# Fitting a nanobody to a bacterial toxin

Target, a bacterial cytotoxic translational repressor from a toxin-antitoxin stability system: MSKRDITFTKQAAKTLLKMPANSARTIRGKIDQLATDPASLANNVTELKGSDYSRLRVGDWRVIFTIDLVVLAIIEIGPRGGVYD

Starting nanobody (VHH): QVQLQESGGGLVQPGGSLRLSCAASGFTFSDYAMNWVRQAPGEGREWVSSIRSRSDTAYYADSVKGRFTIARDNVKNTLYLLMDSLKSDDTAVYYCARGLWAGGRGNFVILSWGQGTQVTVSS

The two are predicted to dock like this:
């Protein structure tokens, strides 16, 4: 099964580097899963209100992304209860 | 349990009309793009139409544009496909699908599927 290419904005990459290591590891694992099989995460992904982005819920974190057949682009990562809830 | 239940298919003569429905349960319907995809006998799946969750923007395959209308009712959690001016080439099983919008080309990433409803256009 082909895995989508994964890209990160500068902002998303910085957030991953600054968060606790266990959280970053969990989030990267879910991003890999999303790149391969979005349907396996169907209960944790939604379209984001007011934008063309989608949101992945990972515990207390939210991952904002766009996705097509070739690329998964990670736009922003932030805590729950923020603008992306 | 996520459920997508299509209905409204049937046998119709060319030039006729049908309305397909898809009742959704087990998820927050208004959070997802919804899609109609069809499969004719011996063919692969063909995307027909999609509607965005956030803007209600609708997209259509060239083969159905001007004849089909997609609509959603976020209060009743129901997706519709109004099919007019039906042609024999429209004969297929029509599937309702939950998805995410995948760019401005009408591409959608499908997360789950319904069981399908048969539409047969025959003289």
């Amino acid at each position: 099964m082909s895995k989508r290419d994964i890209t990160f904005t500068k902002q998303a990459a910085k957030t991953l580097l600054k968060m606790p290591a266990n959280s970053a590891r969990t989030i990267r694992g879910k991003i890999d899963q999303l790149a391969t099989d979005p349907a396996s995460l169907a209960n944790n992904v939604t379209e984001l209100k007011g934008s063309d982005y989608s949101r992945l819920r990972v515990g207390d974190w939210r991952v904002i992304f766009t996705i097509d057949l070739v690329v998964l682009a990670i736009i922003e990562i932030g805590p729950r209860g923020g603008v992306y809830d | 349990q996520v459920q997508l239940q299509e209905s409204g298919g049937g046998l119709v003569q060319p030039g006729g009309s049908l309305r397909l429905s898809c009742a959704a349960s087990g998820f927050t319907f208004s959070d997802y793009a919804m899609n109609w995809v069809r499969q004719a006998p011996g063919e692969g799946r063909e995307w027909v139409s999609s509607i965005r969750s956030r803007s209600d923007t609708a997209y259509y395959a060239d083969s159905v544009k001007g004849r089909f209308t997609i609509a959603r009712d976020n209060v009743k959690n129901t997706l519709y496909l109004l099919m007019d001016s039906l042609k024999s080439d429209d004969t297929a099983v029509y599937y309702c699908a939950r998805g995410l919008w995948a760019g401005g080309r009408g591409n959608f990433v499908i997360l789950s599927w319904g069981q399908g409803t048969q539409v047969t256009v025959s003289s």

The site spans a target strand carrying Val45, Thr46 and Glu47, a largely hydrophobic patch around Pro38, Phe65 and Ile67, and a polar loop from Lys49 to Asp52. All three nanobody binding loops, CDR1 to CDR3, touch it. Numbering is sequential along each chain, and every edit is to the binder. All structures and binding effects described here are computed predictions, with no measurements behind them.

Each step is compared with the current lead, initially the starting design.

## CDR3 at the hydrophobic patch

Step 1. What does valine in place of Leu111 do?

Result: It is predicted to be severely damaging. Leucine rests against target Pro38, Ala42 and Val45. The variant has no reliable pose, but the shorter valine probably cannot span that surface.

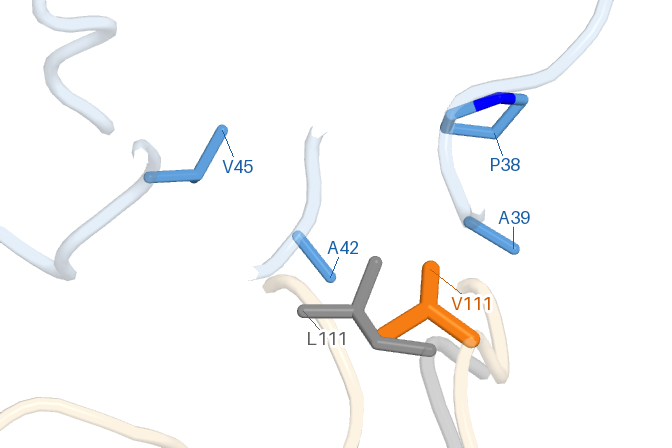
Valine (orange) in place of Leu111 (gray), with target Pro38, Ala42 and Val45 (blue). Each close-up shows one of several predicted models, with close polar atoms joined by dashes; a bond that most other predictions lack is treated as absent in the text.

Step 2. How does tryptophan in place of Leu100 fare?

Result: This too is predicted to be highly damaging. Leucine nestles against target Val45, Thr46 and Phe65. The variant cannot be placed confidently, perhaps because its double ring needs too much room.

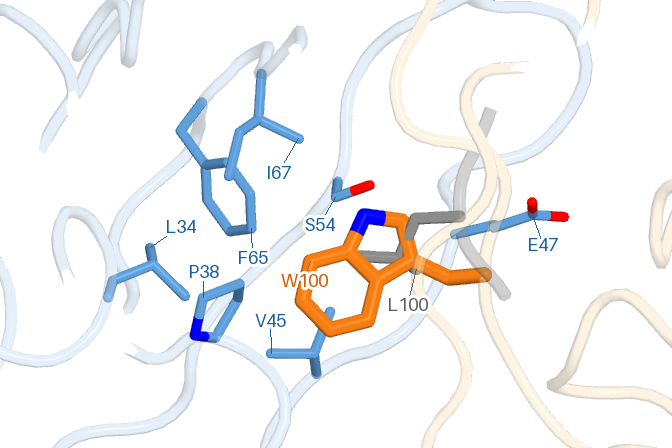
Tryptophan in place of Leu100, with target Val45, Phe65 and Ile67.

## Along the strand and to either side

Step 3. What about tyrosine in place of Ala33?

Result: The predicted effect is damaging. Alanine only grazes target Glu47. A bulky ring may crowd that spot, though no dependable structure shows it.

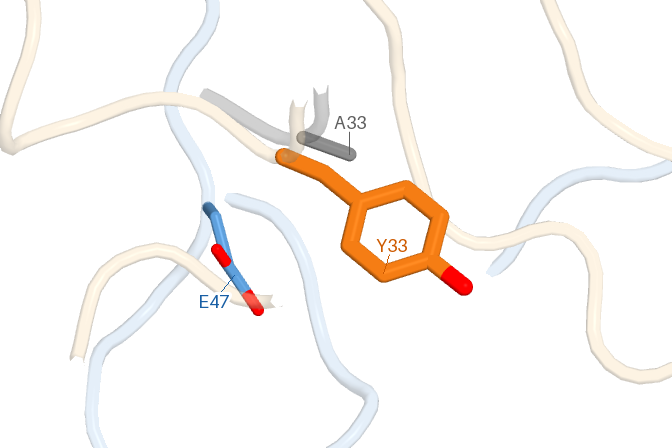
Tyrosine in place of Ala33, with target Glu47.

Step 4. What follows from histidine in place of Asp31, valine in place of Tyr32 and asparagine in place of Trp101?

Result: Together they are predicted to be damaging. In the lead, Asp31 and Trp101 hydrogen-bond through their backbones to target Glu47, and Tyr32 bonds to the backbone of target Ala42 and Val45. Valine lacks tyrosine's hydroxyl, but the new pose is uncertain and no single edit can be blamed.

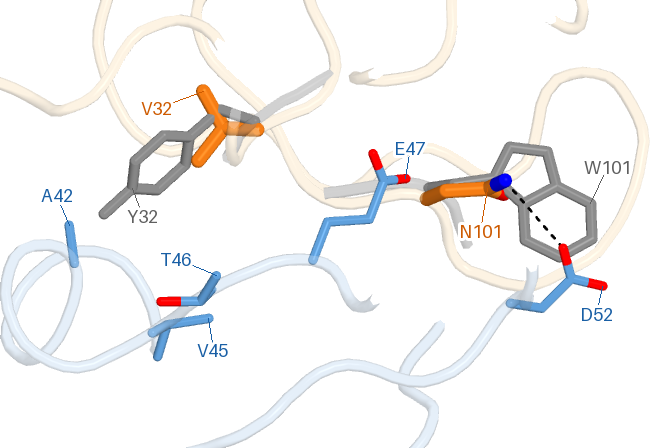
Asparagine in place of Trp101 and valine in place of Tyr32, with target Ala42, Val45, Glu47 and Asp52.

Step 5. And glutamine in place of Asp31, lysine in place of Arg54 and arginine in place of Leu111?

Result: The set is predicted to be severely damaging. Asp31 originally touches target Thr46, Arg54 meets target Lys49, and Leu111 covers the hydrophobic patch. A charge on that patch is a plausible cause, but the edits are not separated and the new contacts are unresolved.

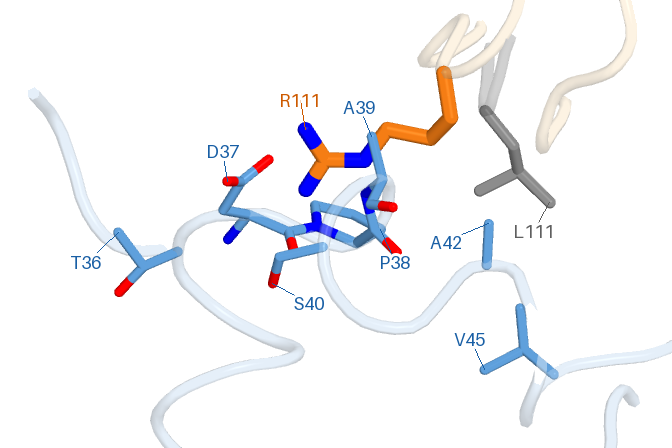
Arginine in place of Leu111, overlaid on the lead's pose, with target Pro38, Ala42 and Val45.

Step 6. What does tryptophan in place of Ile110 change?

Result: The edit is predicted to be damaging. Isoleucine only brushes target Ala39 and the variant has no trustworthy pose, so the contacts do not explain the loss.

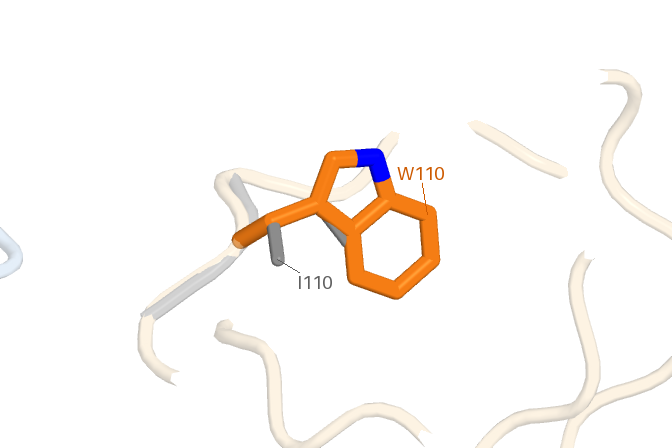
Tryptophan in place of Ile110, with no target residue near enough to draw.

Step 7. How does lysine in place of Arg52 compare?

Result: It is predicted to be damaging. Arginine forms a salt bridge with target Asp52 and a hydrogen bond to the backbone of target Ser51. Lysine's placement is uncertain; it keeps the charge, but its single amino group may not serve both partners.

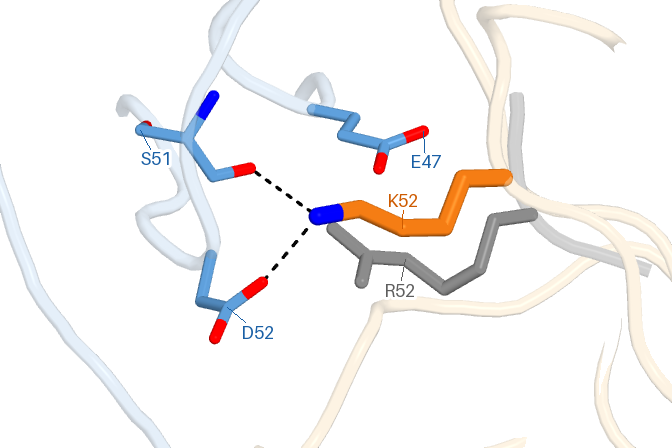
Lysine in place of Arg52, with target Glu47, Ser51 and Asp52.

Step 8. What happens with leucine in place of Asp31?

Result: It is predicted to be tolerated, with no clear gain, so the lead stays. Leucine keeps the contact with target Thr46 and the backbone hydrogen bond to target Glu47, though binder Arg54 stops leaning on target Lys49. A backbone bond needs no particular side chain, which may explain the tolerance.

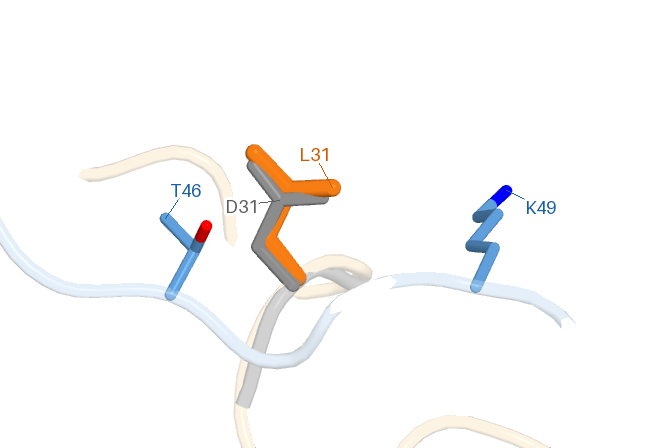
Leucine in place of Asp31, with target Thr46 and Lys49.

Step 9. And arginine in place of Trp101?

Result: This is also predicted to be tolerated, and is not carried forward. Tryptophan's packing against target Asp52 and backbone bond to target Glu47 give way to a salt bridge with that aspartate, apparently an even trade.

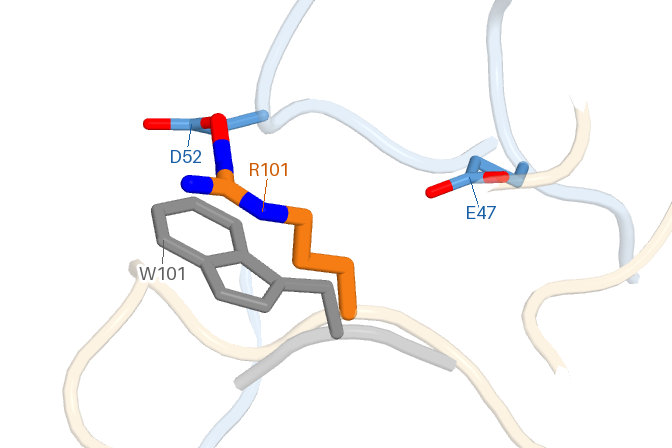
Arginine in place of Trp101, with target Glu47 and Asp52.

## Nonpolar side chains of CDR3

Step 10. What does methionine in place of Leu100 do?

Result: A damaging effect is predicted. No firm pose emerges, but a flexible, unbranched chain may fit target Val45, Thr46 and Phe65 less snugly than leucine.

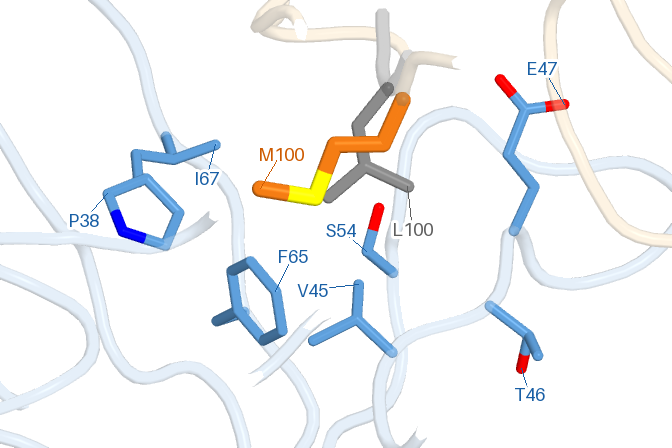
Methionine in place of Leu100, with target Val45, Thr46 and Phe65.

Step 11. What about valine in place of Leu100?

Result: It is predicted to be severely damaging. Its contacts are unresolved, but valine may fall short of target Phe65. With larger, smaller and more flexible replacements all losing, shape seems to matter here beyond hydrophobicity.

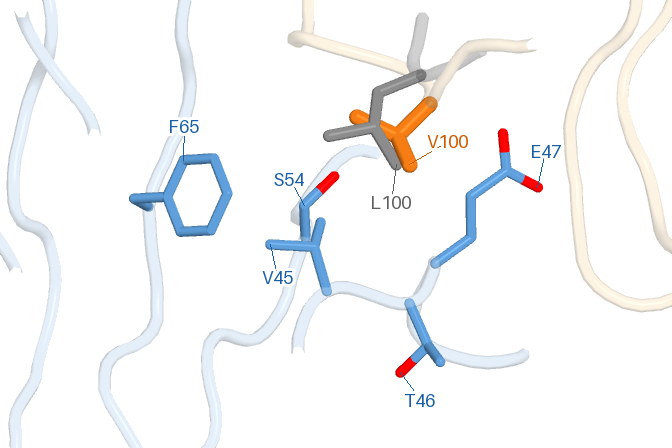
Valine in place of Leu100, with target Val45, Thr46 and Phe65.

Step 12. How does isoleucine in place of Phe108 fare?

Result: It is predicted to be advantageous, and the variant becomes the current lead. Phenylalanine makes no consistent target contact and isoleucine merely skims target Leu69, so the contacts leave the gain unexplained.

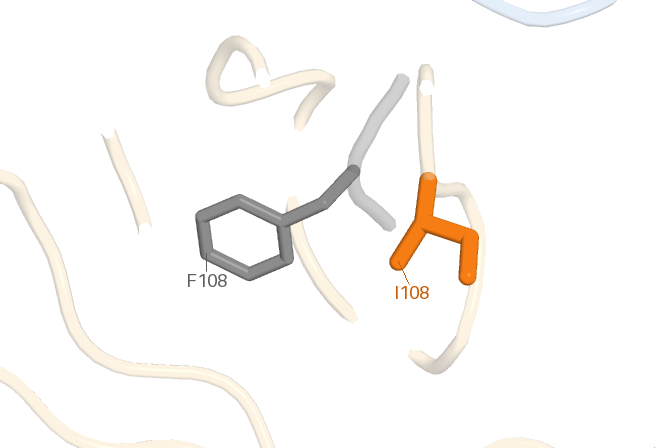
Isoleucine in place of Phe108, with no target residue near enough to draw.

## The Lys49 loop and the Pro38 helix

Step 13. What follows from aspartate in place of Arg54?

Result: The charge reversal is predicted to be highly damaging. Arginine lightly touches target Lys49, which might seem to invite an acid. The variant has no reliable pose, and this faint contact does not account for the loss.

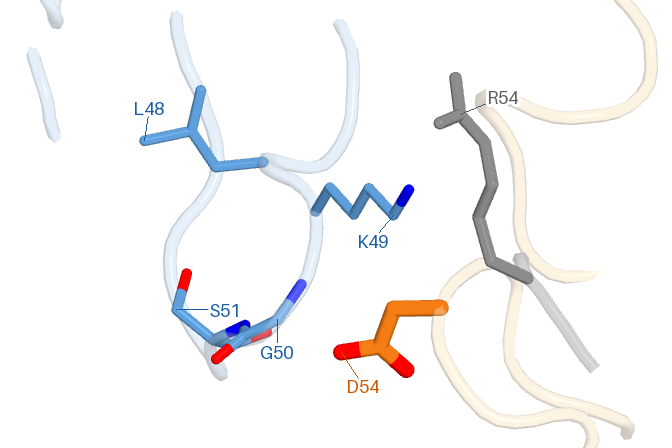
Aspartate in place of Arg54, overlaid on the lead's pose, with target Leu48 to Ser51.

Step 14. What does phenylalanine in place of Leu111 change?

Result: It is predicted to be damaging. The ring keeps leucine's partners and adds target Ala39, while binder Arg52 gains a salt bridge with target Glu47. However, binder Leu100 loses target Thr46, and binder Trp101 loses its backbone bond to target Glu47. The extra bulk may shift CDR3 away from the strand.

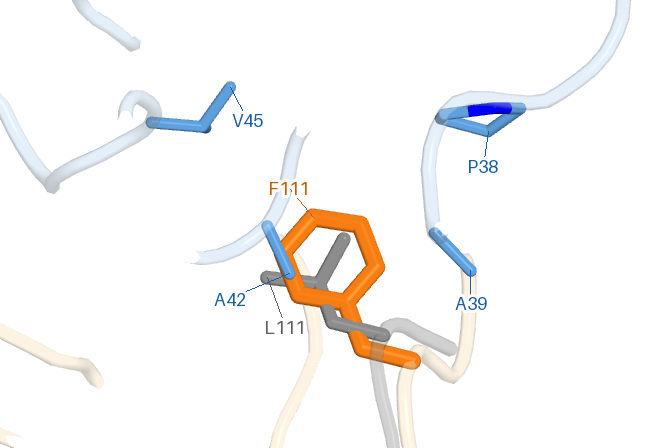
Phenylalanine in place of Leu111, with target Pro38, Ala39, Ala42 and Val45.

Step 15. What about methionine in place of Arg54, glutamine in place of Arg98 and aspartate in place of Leu111?

Result: The combination is predicted to be severely damaging. Arg54 and Arg98 only graze target Lys49 and Ala42, respectively, so suspicion falls on the charge replacing Leu111 at the hydrophobic patch. With three edits and no dependable pose, that remains an inference.

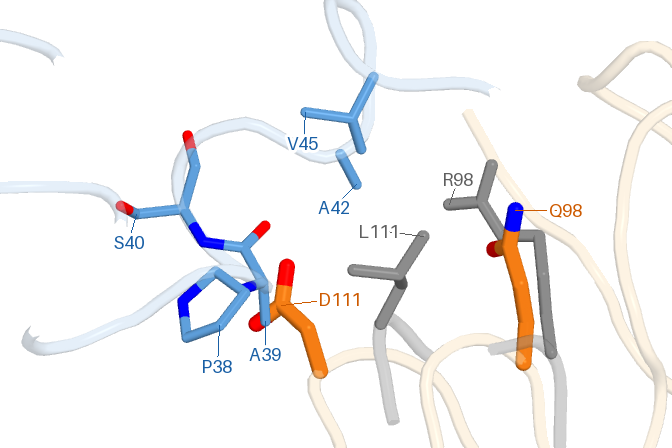
Aspartate in place of Leu111 and glutamine in place of Arg98, overlaid on the lead's pose, with target Pro38, Ala42 and Val45.

## Around target Glu47 and Asp68

Step 16. What happens with serine in place of Ala33, glycine in place of Arg54 and glycine in place of Ala102?

Result: The set is predicted to be advantageous, and all three edits enter the current lead. Where alanine hardly reached target Glu47, Ser33 hydrogen-bonds to it through both backbone and side chain. Gly54 has no lasting contact, Gly102 loosens the packing on target Asp68, and binder Asn107 loses target Leu69. The new bonds may outweigh these losses, but this step alone cannot assign credit.

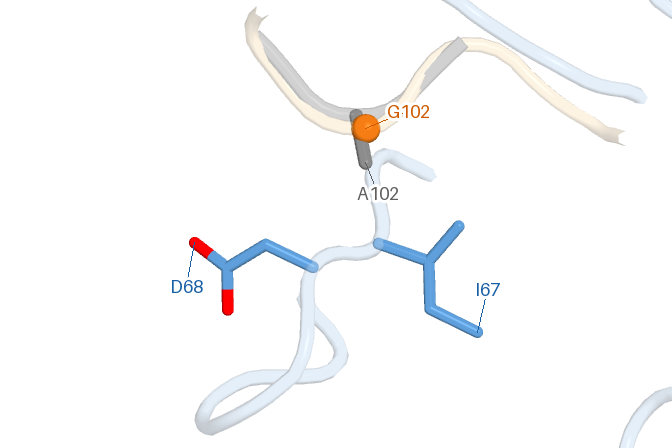
Glycine in place of Ala102, with target Ile67 and Asp68.

Step 17. What does alanine in place of Ser33 do?

Result: This reversal is predicted to be severely damaging. Alanine lacks the hydroxyl that bonds to target Glu47, and the pose becomes uncertain. Changing this residue alone supports serine as a source of the previous gain.

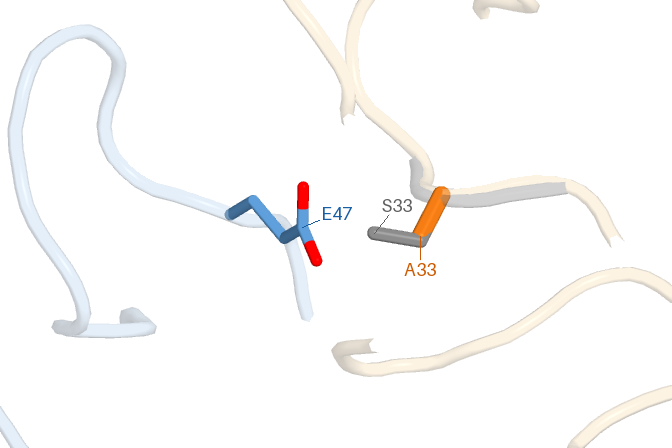
Alanine in place of Ser33, overlaid on the lead's pose, with target Glu47.

Step 18. And alanine in place of Gly102?

Result: This reversal is predicted to be advantageous and joins the current lead. Glycine scarcely reaches target Ile67 and Asp68, whereas alanine again sits against the aspartate. Its methyl group may also steady the loop. Step 16 apparently gained despite Gly102.

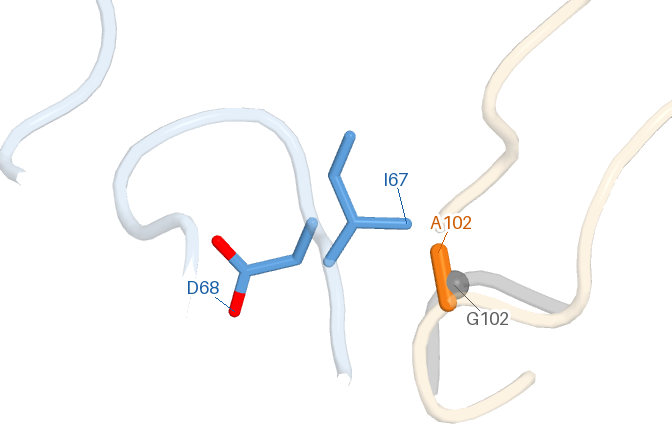
Alanine in place of Gly102, with target Ile67 and Asp68.

Step 19. How do tyrosine in place of Ser33, proline in place of Ala102 and alanine in place of Val109 fare?

Result: Together they are predicted to be highly damaging. Tyrosine may disrupt serine's bonds to target Glu47, proline may distort the loop beside target Asp68, and alanine offers less than valine to target Pro38, Ile67 and Asp68. No convincing pose emerges, and the effects cannot be separated.

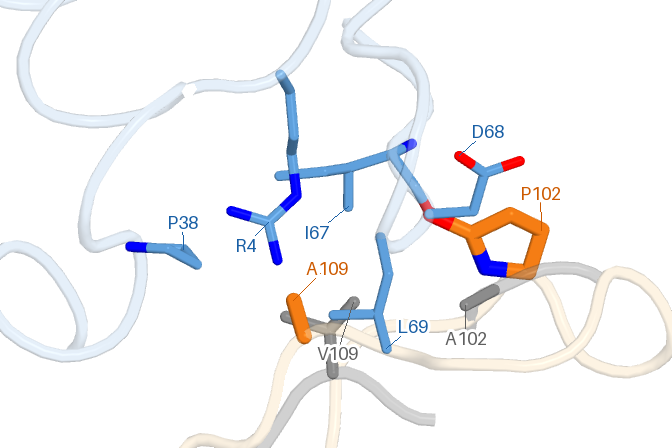
Alanine in place of Val109 and proline in place of Ala102, with target Pro38, Ile67 and Asp68.

## The whole interface

The best design overall comes from step 18: QVQLQESGGGLVQPGGSLRLSCAASGFTFSDYSMNWVRQAPGEGREWVSSIRSGSDTAYYADSVKGRFTIARDNVKNTLYLLMDSLKSDDTAVYYCARGLWAGGRGNIVILSWGQGTQVTVSS

It carries serine in place of Ala33, glycine in place of Arg54 and isoleucine in place of Phe108, with the glycine never tested alone. It is predicted to be far better than the start, and its modelled interface is moderately confident.

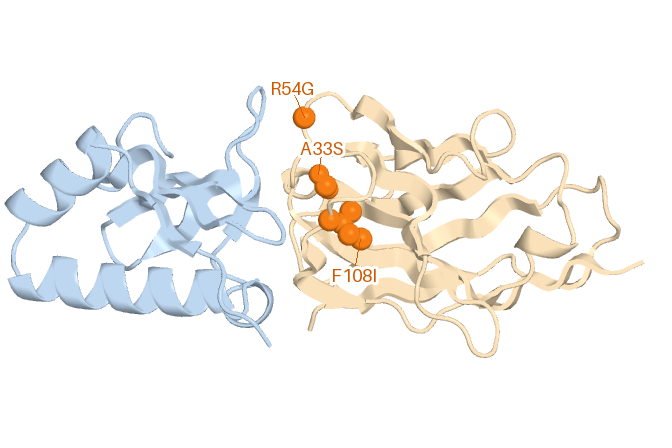
The final complex, with the target pale blue, the binder pale orange and side chains that differ from the start as orange spheres.

Against this target's hydrophobic patch, the predictions favor medium, branched binder side chains: leucine at 100 and 111, accompanied by Val109. Nearby, they prefer alanine to glycine at 102 and isoleucine to phenylalanine at 108.

Along the strand, they favor a small hydroxyl-bearing residue at binder position 33, joining binder Asp31, Ser53 and Trp101 in hydrogen bonds to target Glu47. Binder Tyr32 bonds to the target backbone, and arginine suits binder position 52, opposite target Ser51 and Asp52. Binder positions 31 and 101 appear more forgiving, accepting leucine and arginine, respectively.

The predictions argue against resizing either leucine, adding bulk at 33 or 110, and placing lysine at 52 or aspartate at 54. A charge at 111 also looks unfavorable, though it appears only in combined edits.